A binder for this site faces a chemical problem: it must cover a largely oily surface of aliphatic and aromatic side chains without burying the charged and polar groups among them unpaired. The target is a response regulator receiver domain-containing protein from Nitrosomonas, and the binder is a helical minibinder of 69 residues.

Target: MTARIAHVDDDSDIREAVEQILRKNGYEVQSYVSMQDFIDSLQNDANRPDLAILDVMVESMDAGLTAYAQIHKRYPQIQTIFLTSLGDMIRPYFEDGSHEWVCIMEKPVEPVSLLATINDRLKRREK

Starting binder: SDAEPVGVMTLLFLANLIKGARKGENLDKVYEEFIRVVRRIAKELGVKEVEKFLEELKEIFKRFLRRLQ

In silico complex, binder last:
């Protein structure tokens, strides 16, 4: 069964690059310009992904928190990966805890690392 | 356990502090707005020790401000 990936990022170059990586590697992928567009798409079960790749630099703090709360409450089966260009700046705040429940990846996205991380998160869902 | 939502909210807090600092925004206002939104969202999610989490965010905020010096 083919895993389905959602990708949210407002940068069209990043969306195209991530789509190319994922489709070349056997995933179904659907991309969204915003968190609101992604959340709205979930009203149709056909759009529900197994995993969502989310950009931490969303338009507003309220939109990001609200969207996450909806995913967590209504769609807890969806695995999440957060992409950031801020990795070095935020890493010290997470070093003491191995926070495997929050998967954070640094941009620019390296294909091998992205694919390995997706596979690892999907395996955790299956436990 | 509330570990995942707490972790995600902490991540978004840091991202918005960094974004605000880069734009020259008033970081005390960014902090206050985040706390107001998180309190609302945490209640909606049924997170138990909300005030304890907010105190942790306050310590993170203080640490962030020191690193800007």
């Amino acid at each position: 069964m083919t895993a389905r990936i959602a990708h949210v990022d407002d940068d069209s170059d990043i969306r195209e690059a991530v789509e190319q990586i994922l489709r070349k590697n056997g995933y179904e992928v659907q991309s969204y310009v915003s968190m609101q567009d992604f959340i709205d798409s979930l009203q149709n079960d056909a759009n529900r992904p197994d995993l969502a790749i989310l950009d931490v630099m969303v338009e507003s703090m309220d939109a990001g928190l609200t969207a996450y709360a909806q995913i967590h409450k209504r769609y807890p089966q969806i695995q999440t990966i957060f992409l950031t260009s801020l990795g070095d700046m935020i890493r010290p705040y997470f070093e003491d805890g191995s926070h495997e429940w929050v998967c954070i990846m640094e941009k620019p996205v390296e294909p091998v690392s992205l694919l390995a991380t997706i596979n690892d998160r999907l395996k955790r869902r299956e436990k | 356990s509330d570990a995942e939502p707490v972790g995600v909210m902490t991540l978004l807090f840091l991202a918005n502090l960094i974004k605000g600092a880069r734009k020259g925004e008033n970081l005390d206002k960014v902090y206050e707005e985040f706390i107001r939104v998180v309190r609302r969202i945490a209640k909606e999610l049924g997170v138990k020790e909300v005030e304890k989490f907010l105190e942790e965010l306050k310590e993170i905020f203080k640490r962030f401000l020191r690193r800007l010096q």

Nothing here is measured in a lab; all structures and outcomes are computed. Each variant edits the binder and is compared with the reference, the best design so far, which changes only when a variant beats it.

## Position 33

Problem: The binder's Glu33, in helix 2, rests against the target's Met61. True or false: Glu33→Gln is predicted to bind less tightly than the reference?

Solution: False; predicted binding is roughly equal. Gln33 only grazes Met61, so this contact and the charge seem dispensable.

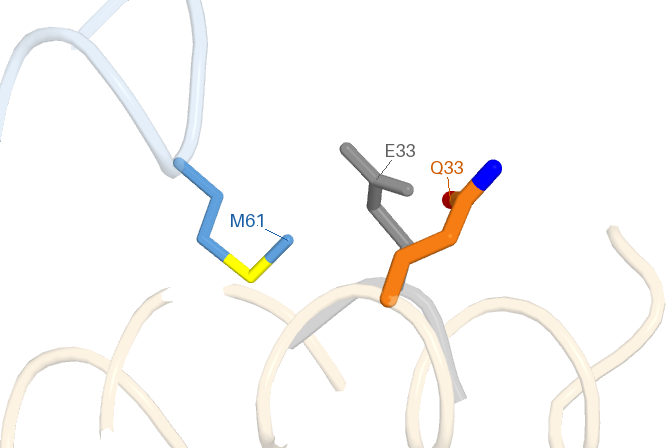
Glu33→Gln beside target Met61, with the old side chain gray, the new one orange and target residues blue. Each close-up shows one of several predicted models, with close polar atoms joined by dashes; some don't hold up in repeat predictions, and the text doesn't count them.

## Positions 8, 15 and 40

Problem: Val8 touches the target's Tyr68 and Phe82, Ala15 touches its Val56, and Arg40 forms a salt bridge with its Asp62. How does Val8→Ile/Ala15→Lys/Arg40→Met affect predicted binding?

Solution: It is greatly impaired, and no reliable bound arrangement emerges. A lysine amid oily groups and the removal of Asp62's partner are plausible causes, but no edit is isolated.

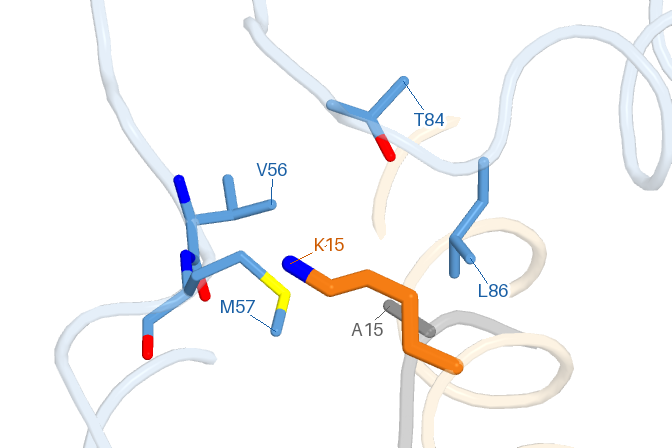
Ala15→Lys with target Val56, Met57, Thr84 and Leu86.

## Position 14

Problem: Leu14, in helix 1, lies against the target's Ile90 and Tyr93. Would Leu14→Ile leave predicted binding unaffected?

Solution: Yes, essentially. Ile14 keeps both partners, suggesting that this patch accepts either shape.

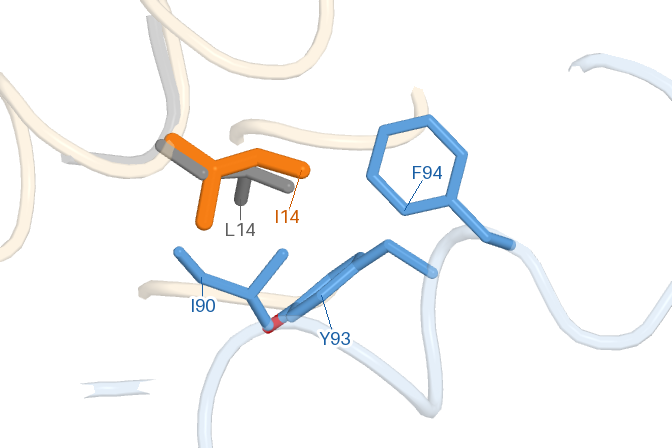
Leu14→Ile with target Ile90, Tyr93 and Phe94.

## Positions 4 and 14

Problem: Glu4 hydrogen-bonds to the target's Tyr68 and touches its Trp101, while Leu14 meets its Ile90 and Tyr93. Is Glu4→Tyr/Leu14→Val likely to harm binding?

Solution: Yes, predicted binding falls. Tyr4 lies against Tyr68 and Trp101 and hydrogen-bonds to target Thr80 instead, while Val14 keeps its partners. Either the lost Tyr68 bond or valine's smaller surface could be responsible.

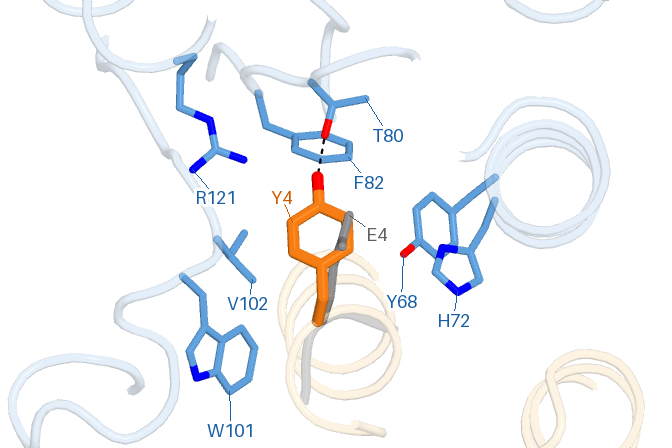
Glu4→Tyr with target Tyr68, His72, Thr80 and Trp101.

## Positions 16 and 38

Problem: Asn16 touches the target's Met61, and Val38 its Leu65. Does Asn16→Ile/Val38→Gly hurt or help predicted binding?

Solution: Neither. Ile16 still meets Met61, while Gly38 has no lasting target contact. Val38 seems to add little, unless the edits offset each other.

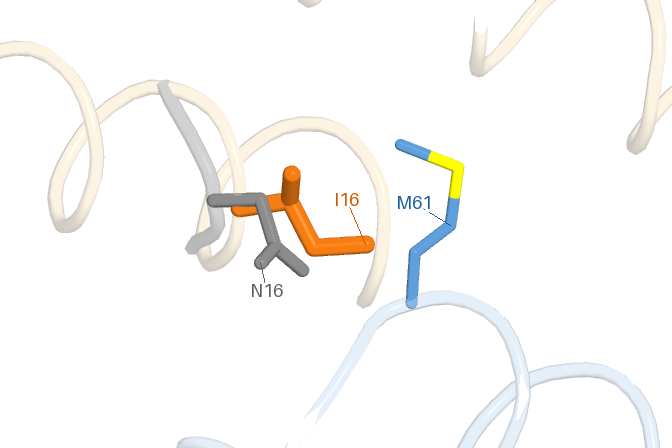
Asn16→Ile beside target Met61.

## Position 9

Problem: Met9, in helix 1, sits against the target's Leu65. True or false: Met9→Glu is predicted to bind less tightly?

Solution: True, far less tightly, and the binder cannot be placed with confidence. A carboxylate against leucine would probably shed water without gaining a polar partner.

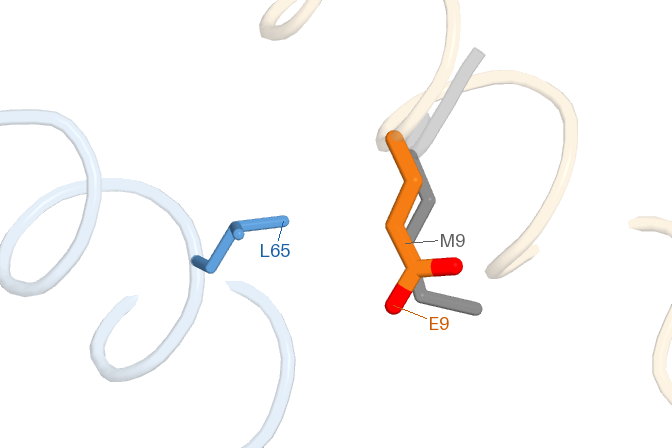
Met9→Glu beside target Leu65.

## Position 19

Problem: Lys19 lies along the target's Met57 and hydrogen-bonds to the backbone of its Val58. What is the predicted outcome of Lys19→His?

Solution: Binding is about unchanged. His19 loses the hydrogen bond and merely brushes Met57, so these loop contacts appear to count for little.

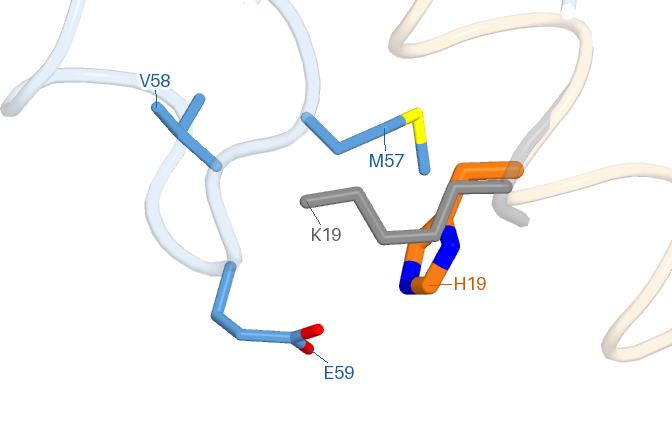
Lys19→His with target Met57, Val58 and Glu59.

## Position 41

Problem: Ile41, in helix 2, touches the target's Leu65 and Ala69. Would Ile41→Val leave predicted binding unaffected?

Solution: Yes, essentially. Val41 gives up Ala69 but keeps Leu65, which seems sufficient.

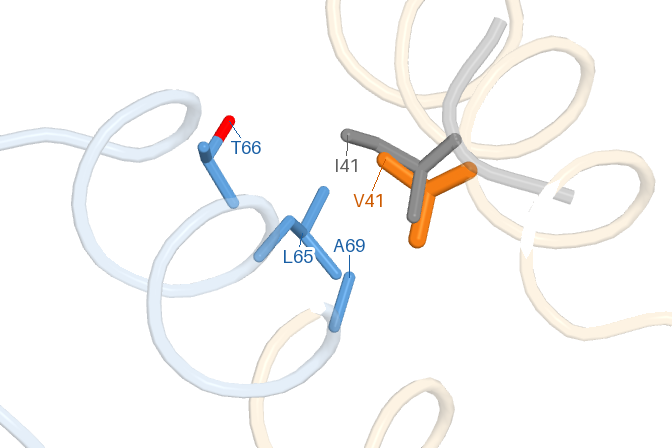
Ile41→Val with target Leu65, Thr66 and Ala69.

## Position 12

Problem: Leu12, midway along helix 1, touches only the target's Leu65. Is Leu12→Tyr likely to harm binding?

Solution: No, a large gain is predicted. Tyr12 reaches target Val56, Met61, Gly64, Leu65 and Phe82. Its ring probably fills a hollow, left open by glycine's lack of a side chain, that leucine cannot span. This variant becomes the reference.

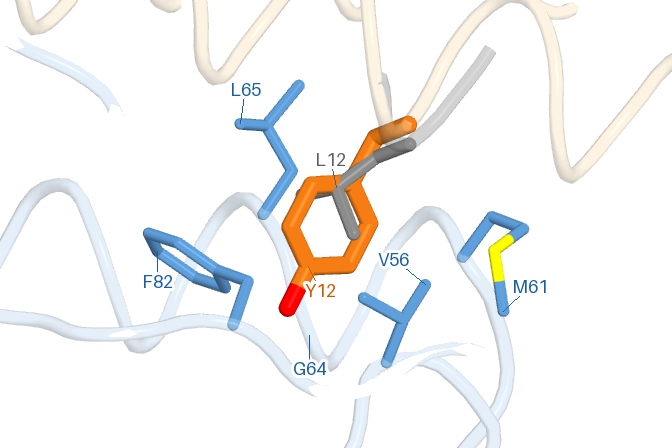
Leu12→Tyr with target Val56, Met61, Gly64, Leu65 and Phe82.

## Positions 8, 10 and 41

Problem: Val8 touches the target's Tyr68, Phe82 and Val102, Thr10 its Phe94, and Ile41 its Leu65. Does Val8→Phe/Thr10→Tyr/Ile41→Phe hurt or help predicted binding?

Solution: It hurts badly. Phe8 trades Val102 for Leu65, Tyr10 adds target His99, and Phe41 adds target Thr66. However, the binder's Met9 loses Leu65, Tyr12 loses target Val56, and Glu4 loses its bond to Tyr68. The added bulk may unseat helix 1, though no single ring can be blamed.

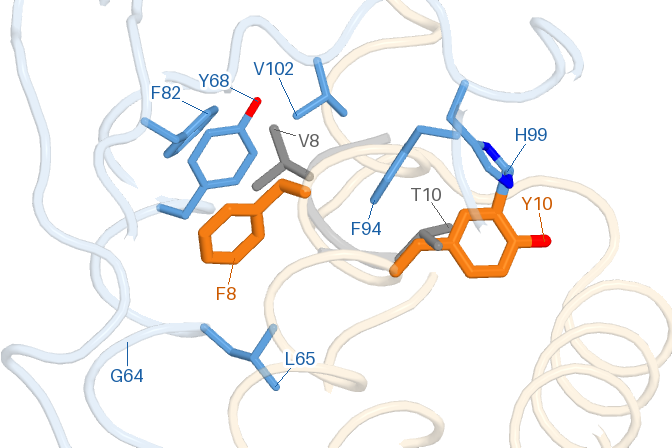
Val8→Phe/Thr10→Tyr with target Leu65, Tyr68, Phe82, Phe94, His99 and Val102.

## Positions 3 and 12

Problem: Ala3 touches the target's Trp101, and Tyr12 occupies the hollow by its Gly64. True or false: Ala3→Tyr/Tyr12→Leu is predicted to bind less tightly?

Solution: True, by a wide margin. Tyr3 stays on Trp101, but Leu12 reaches only target Leu65. Since this reverses the earlier gain, the emptied hollow is the likely cause.

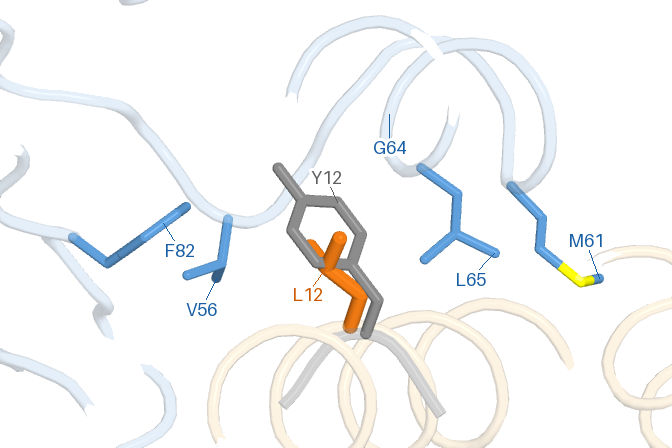
Tyr12→Leu with target Val56, Met61, Gly64, Leu65 and Phe82.

## Positions 3 and 15

Problem: Ala3 touches the target's Trp101, while Ala15 hardly reaches its Val56 and Leu86. How does Ala3→Ser/Ala15→Val affect predicted binding?

Solution: It improves. Ser3 keeps Trp101, and Val15 settles against target Val56, Met57 and Leu86. Valine plausibly fills a nonpolar gap, although its effect is not isolated. Both edits join the reference.

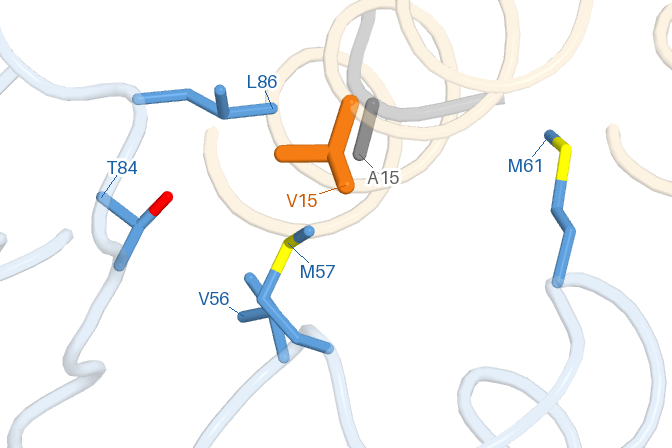
Ala15→Val with target Val56, Met57 and Leu86.

## Positions 16, 34 and 45

Problem: Asn16 and Phe34 touch the target's Met61, and Leu45 meets its Tyr68, Ala69, His72 and Lys73. Would Asn16→Tyr/Phe34→Asn/Leu45→Val leave predicted binding unaffected?

Solution: No, it rises. Tyr16 lies against target Val56, Ser60 and Met61 and hydrogen-bonds to the Val56 backbone. Asn34 keeps Met61, and Val45 retains only Ala69 and His72. Tyrosine's reach into the loop is a plausible but unproven cause. All three edits are carried forward.

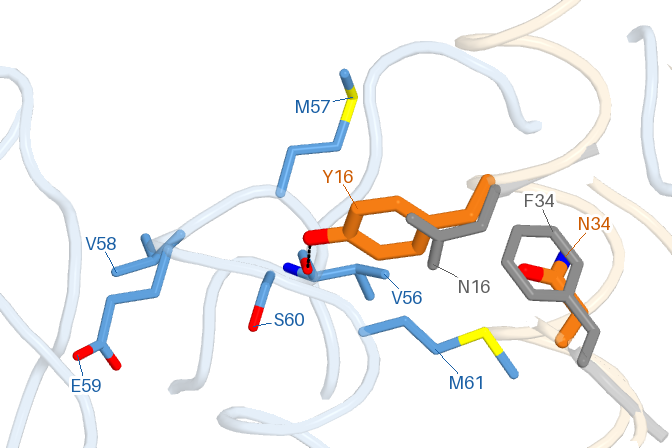
Asn16→Tyr/Phe34→Asn with target Val56, Ser60 and Met61.

## Positions 12 and 16

Problem: Tyr12 fills the hollow by the target's Gly64, and Tyr16 bonds to the backbone of its Val56. Is Tyr12→Phe/Tyr16→His likely to harm binding?

Solution: Yes, a drop is predicted. Phe12 keeps the same neighbours, while His16 leaves Val56 and bonds to the backbone of target Glu59. That points toward position 16, though Tyr12's hydroxyl may also matter.

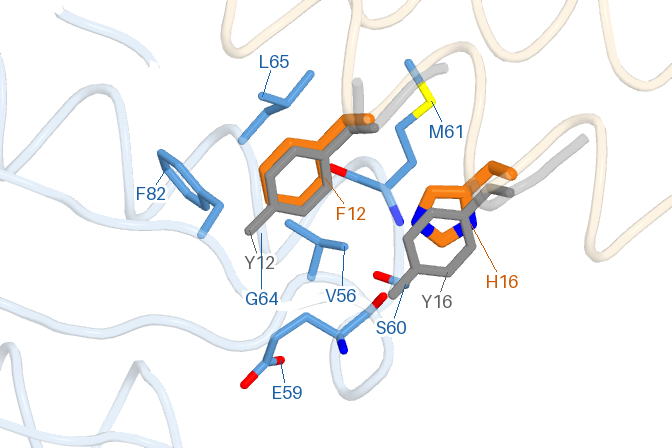
Tyr12→Phe/Tyr16→His with target Val56, Glu59, Ser60, Met61, Gly64 and Phe82.

## Positions 12 and 63

Problem: Tyr12 reaches across the hollow to the target's Phe82, and Arg63, in helix 3, touches its Tyr93. Does Tyr12→Met/Arg63→Lys hurt or help predicted binding?

Solution: It hurts. Lys63 keeps Tyr93, but Met12 misses Phe82, and the binder's Val15 and Tyr16 lose some packing. A flexible chain probably fills the hollow less well than a ring, though Lys63 may contribute to the loss.

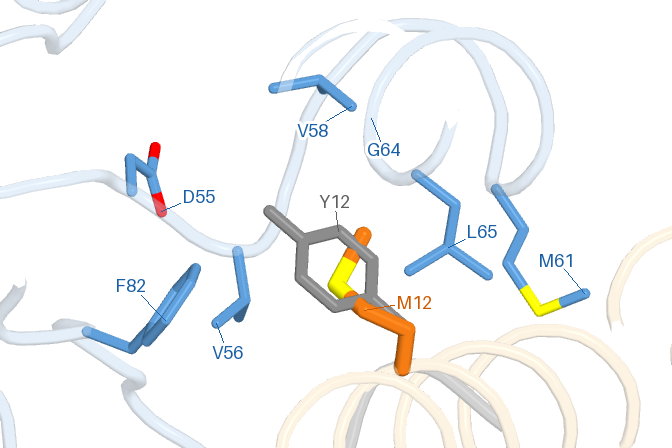
Tyr12→Met with target Val56, Met61, Gly64, Leu65 and Phe82.

## Positions 3, 9 and 45

Problem: Ser3 touches the target's Trp101, Met9 its Leu65, and Val45 its Ala69 and His72. True or false: Ser3→Ala/Met9→Phe/Val45→Leu is predicted to bind less tightly?

Solution: False; predicted binding is roughly equal. Ala3 and Phe9 keep their partners, and Leu45 regains target Lys73. Position 9 seems to accept another nonpolar side chain, and Ser3 and Val45 probably did not drive the earlier gains.

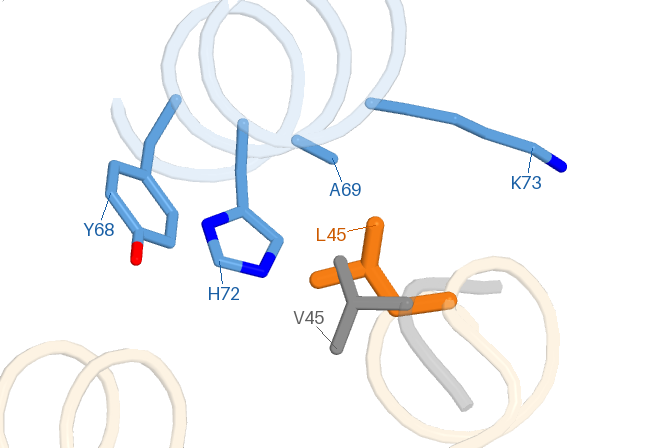
Val45→Leu with target Tyr68, Ala69, His72 and Lys73.

## Positions 4 and 19

Problem: Glu4 touches and hydrogen-bonds to the target's Tyr68, and Lys19 lies along its Met57. What is the predicted outcome of Glu4→Gln/Lys19→Glu?

Solution: Binding is about unchanged. Gln4 preserves the hydrogen bond, and Glu19 touches Met57 and target Leu86. Neither original charge appears essential.

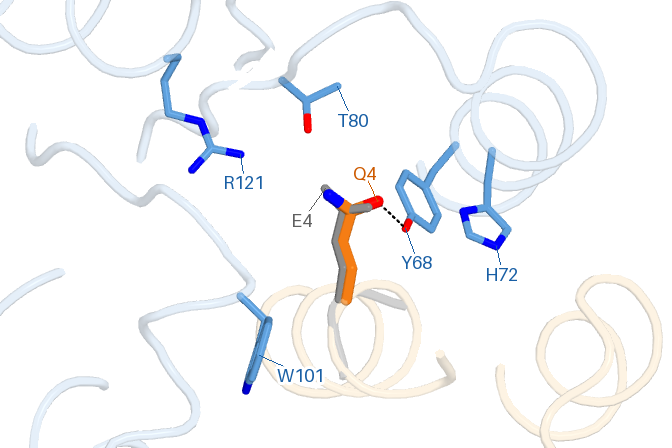
Glu4→Gln with target Tyr68, His72, Thr80 and Trp101.

## The resulting design

The best design carries Ala3→Ser/Leu12→Tyr/Ala15→Val/Asn16→Tyr/Phe34→Asn/Leu45→Val. It is predicted to bind far better than the start, with a confidently modelled interface.

Final binder: SDSEPVGVMTLYFLVYLIKGARKGENLDKVYEENIRVVRRIAKEVGVKEVEKFLEELKEIFKRFLRRLQ

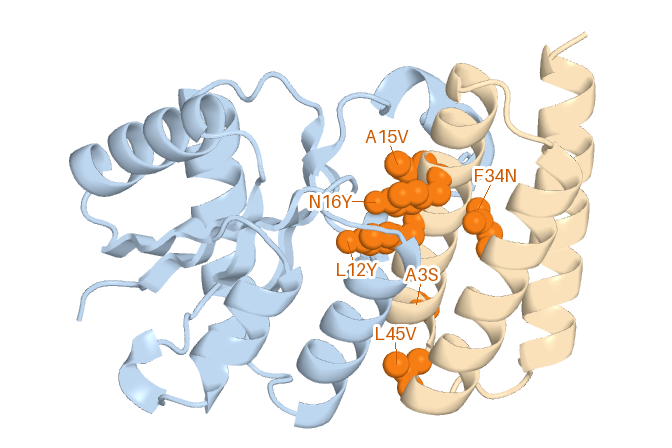
The whole final complex, with the target pale blue, the binder pale orange and side chains that differ from the start as orange spheres.

The predictions favor an interface carried by the binder's helix 1. The clearest preference is for tyrosine at position 12, filling the hollow between the target's Val56, Met61, Gly64, Leu65 and Phe82. Evidence from combined edits also favors valine at 15, against the target's Val56, Met57 and Leu86, and tyrosine at 16, bonding to the Val56 backbone. Position 9 suits a nonpolar side chain, position 14 leucine or isoleucine, and position 4 a hydrogen-bonding partner for target Tyr68. Binder positions 19, 33 and 41 tolerate some change.

The predictions disfavor glutamate at binder position 9, a return to leucine at 12, and large rings at 8, 10 and 41 together. Lysine at 15 and loss of the salt bridge from Arg40 to target Asp62 also warrant caution, though neither is tested alone.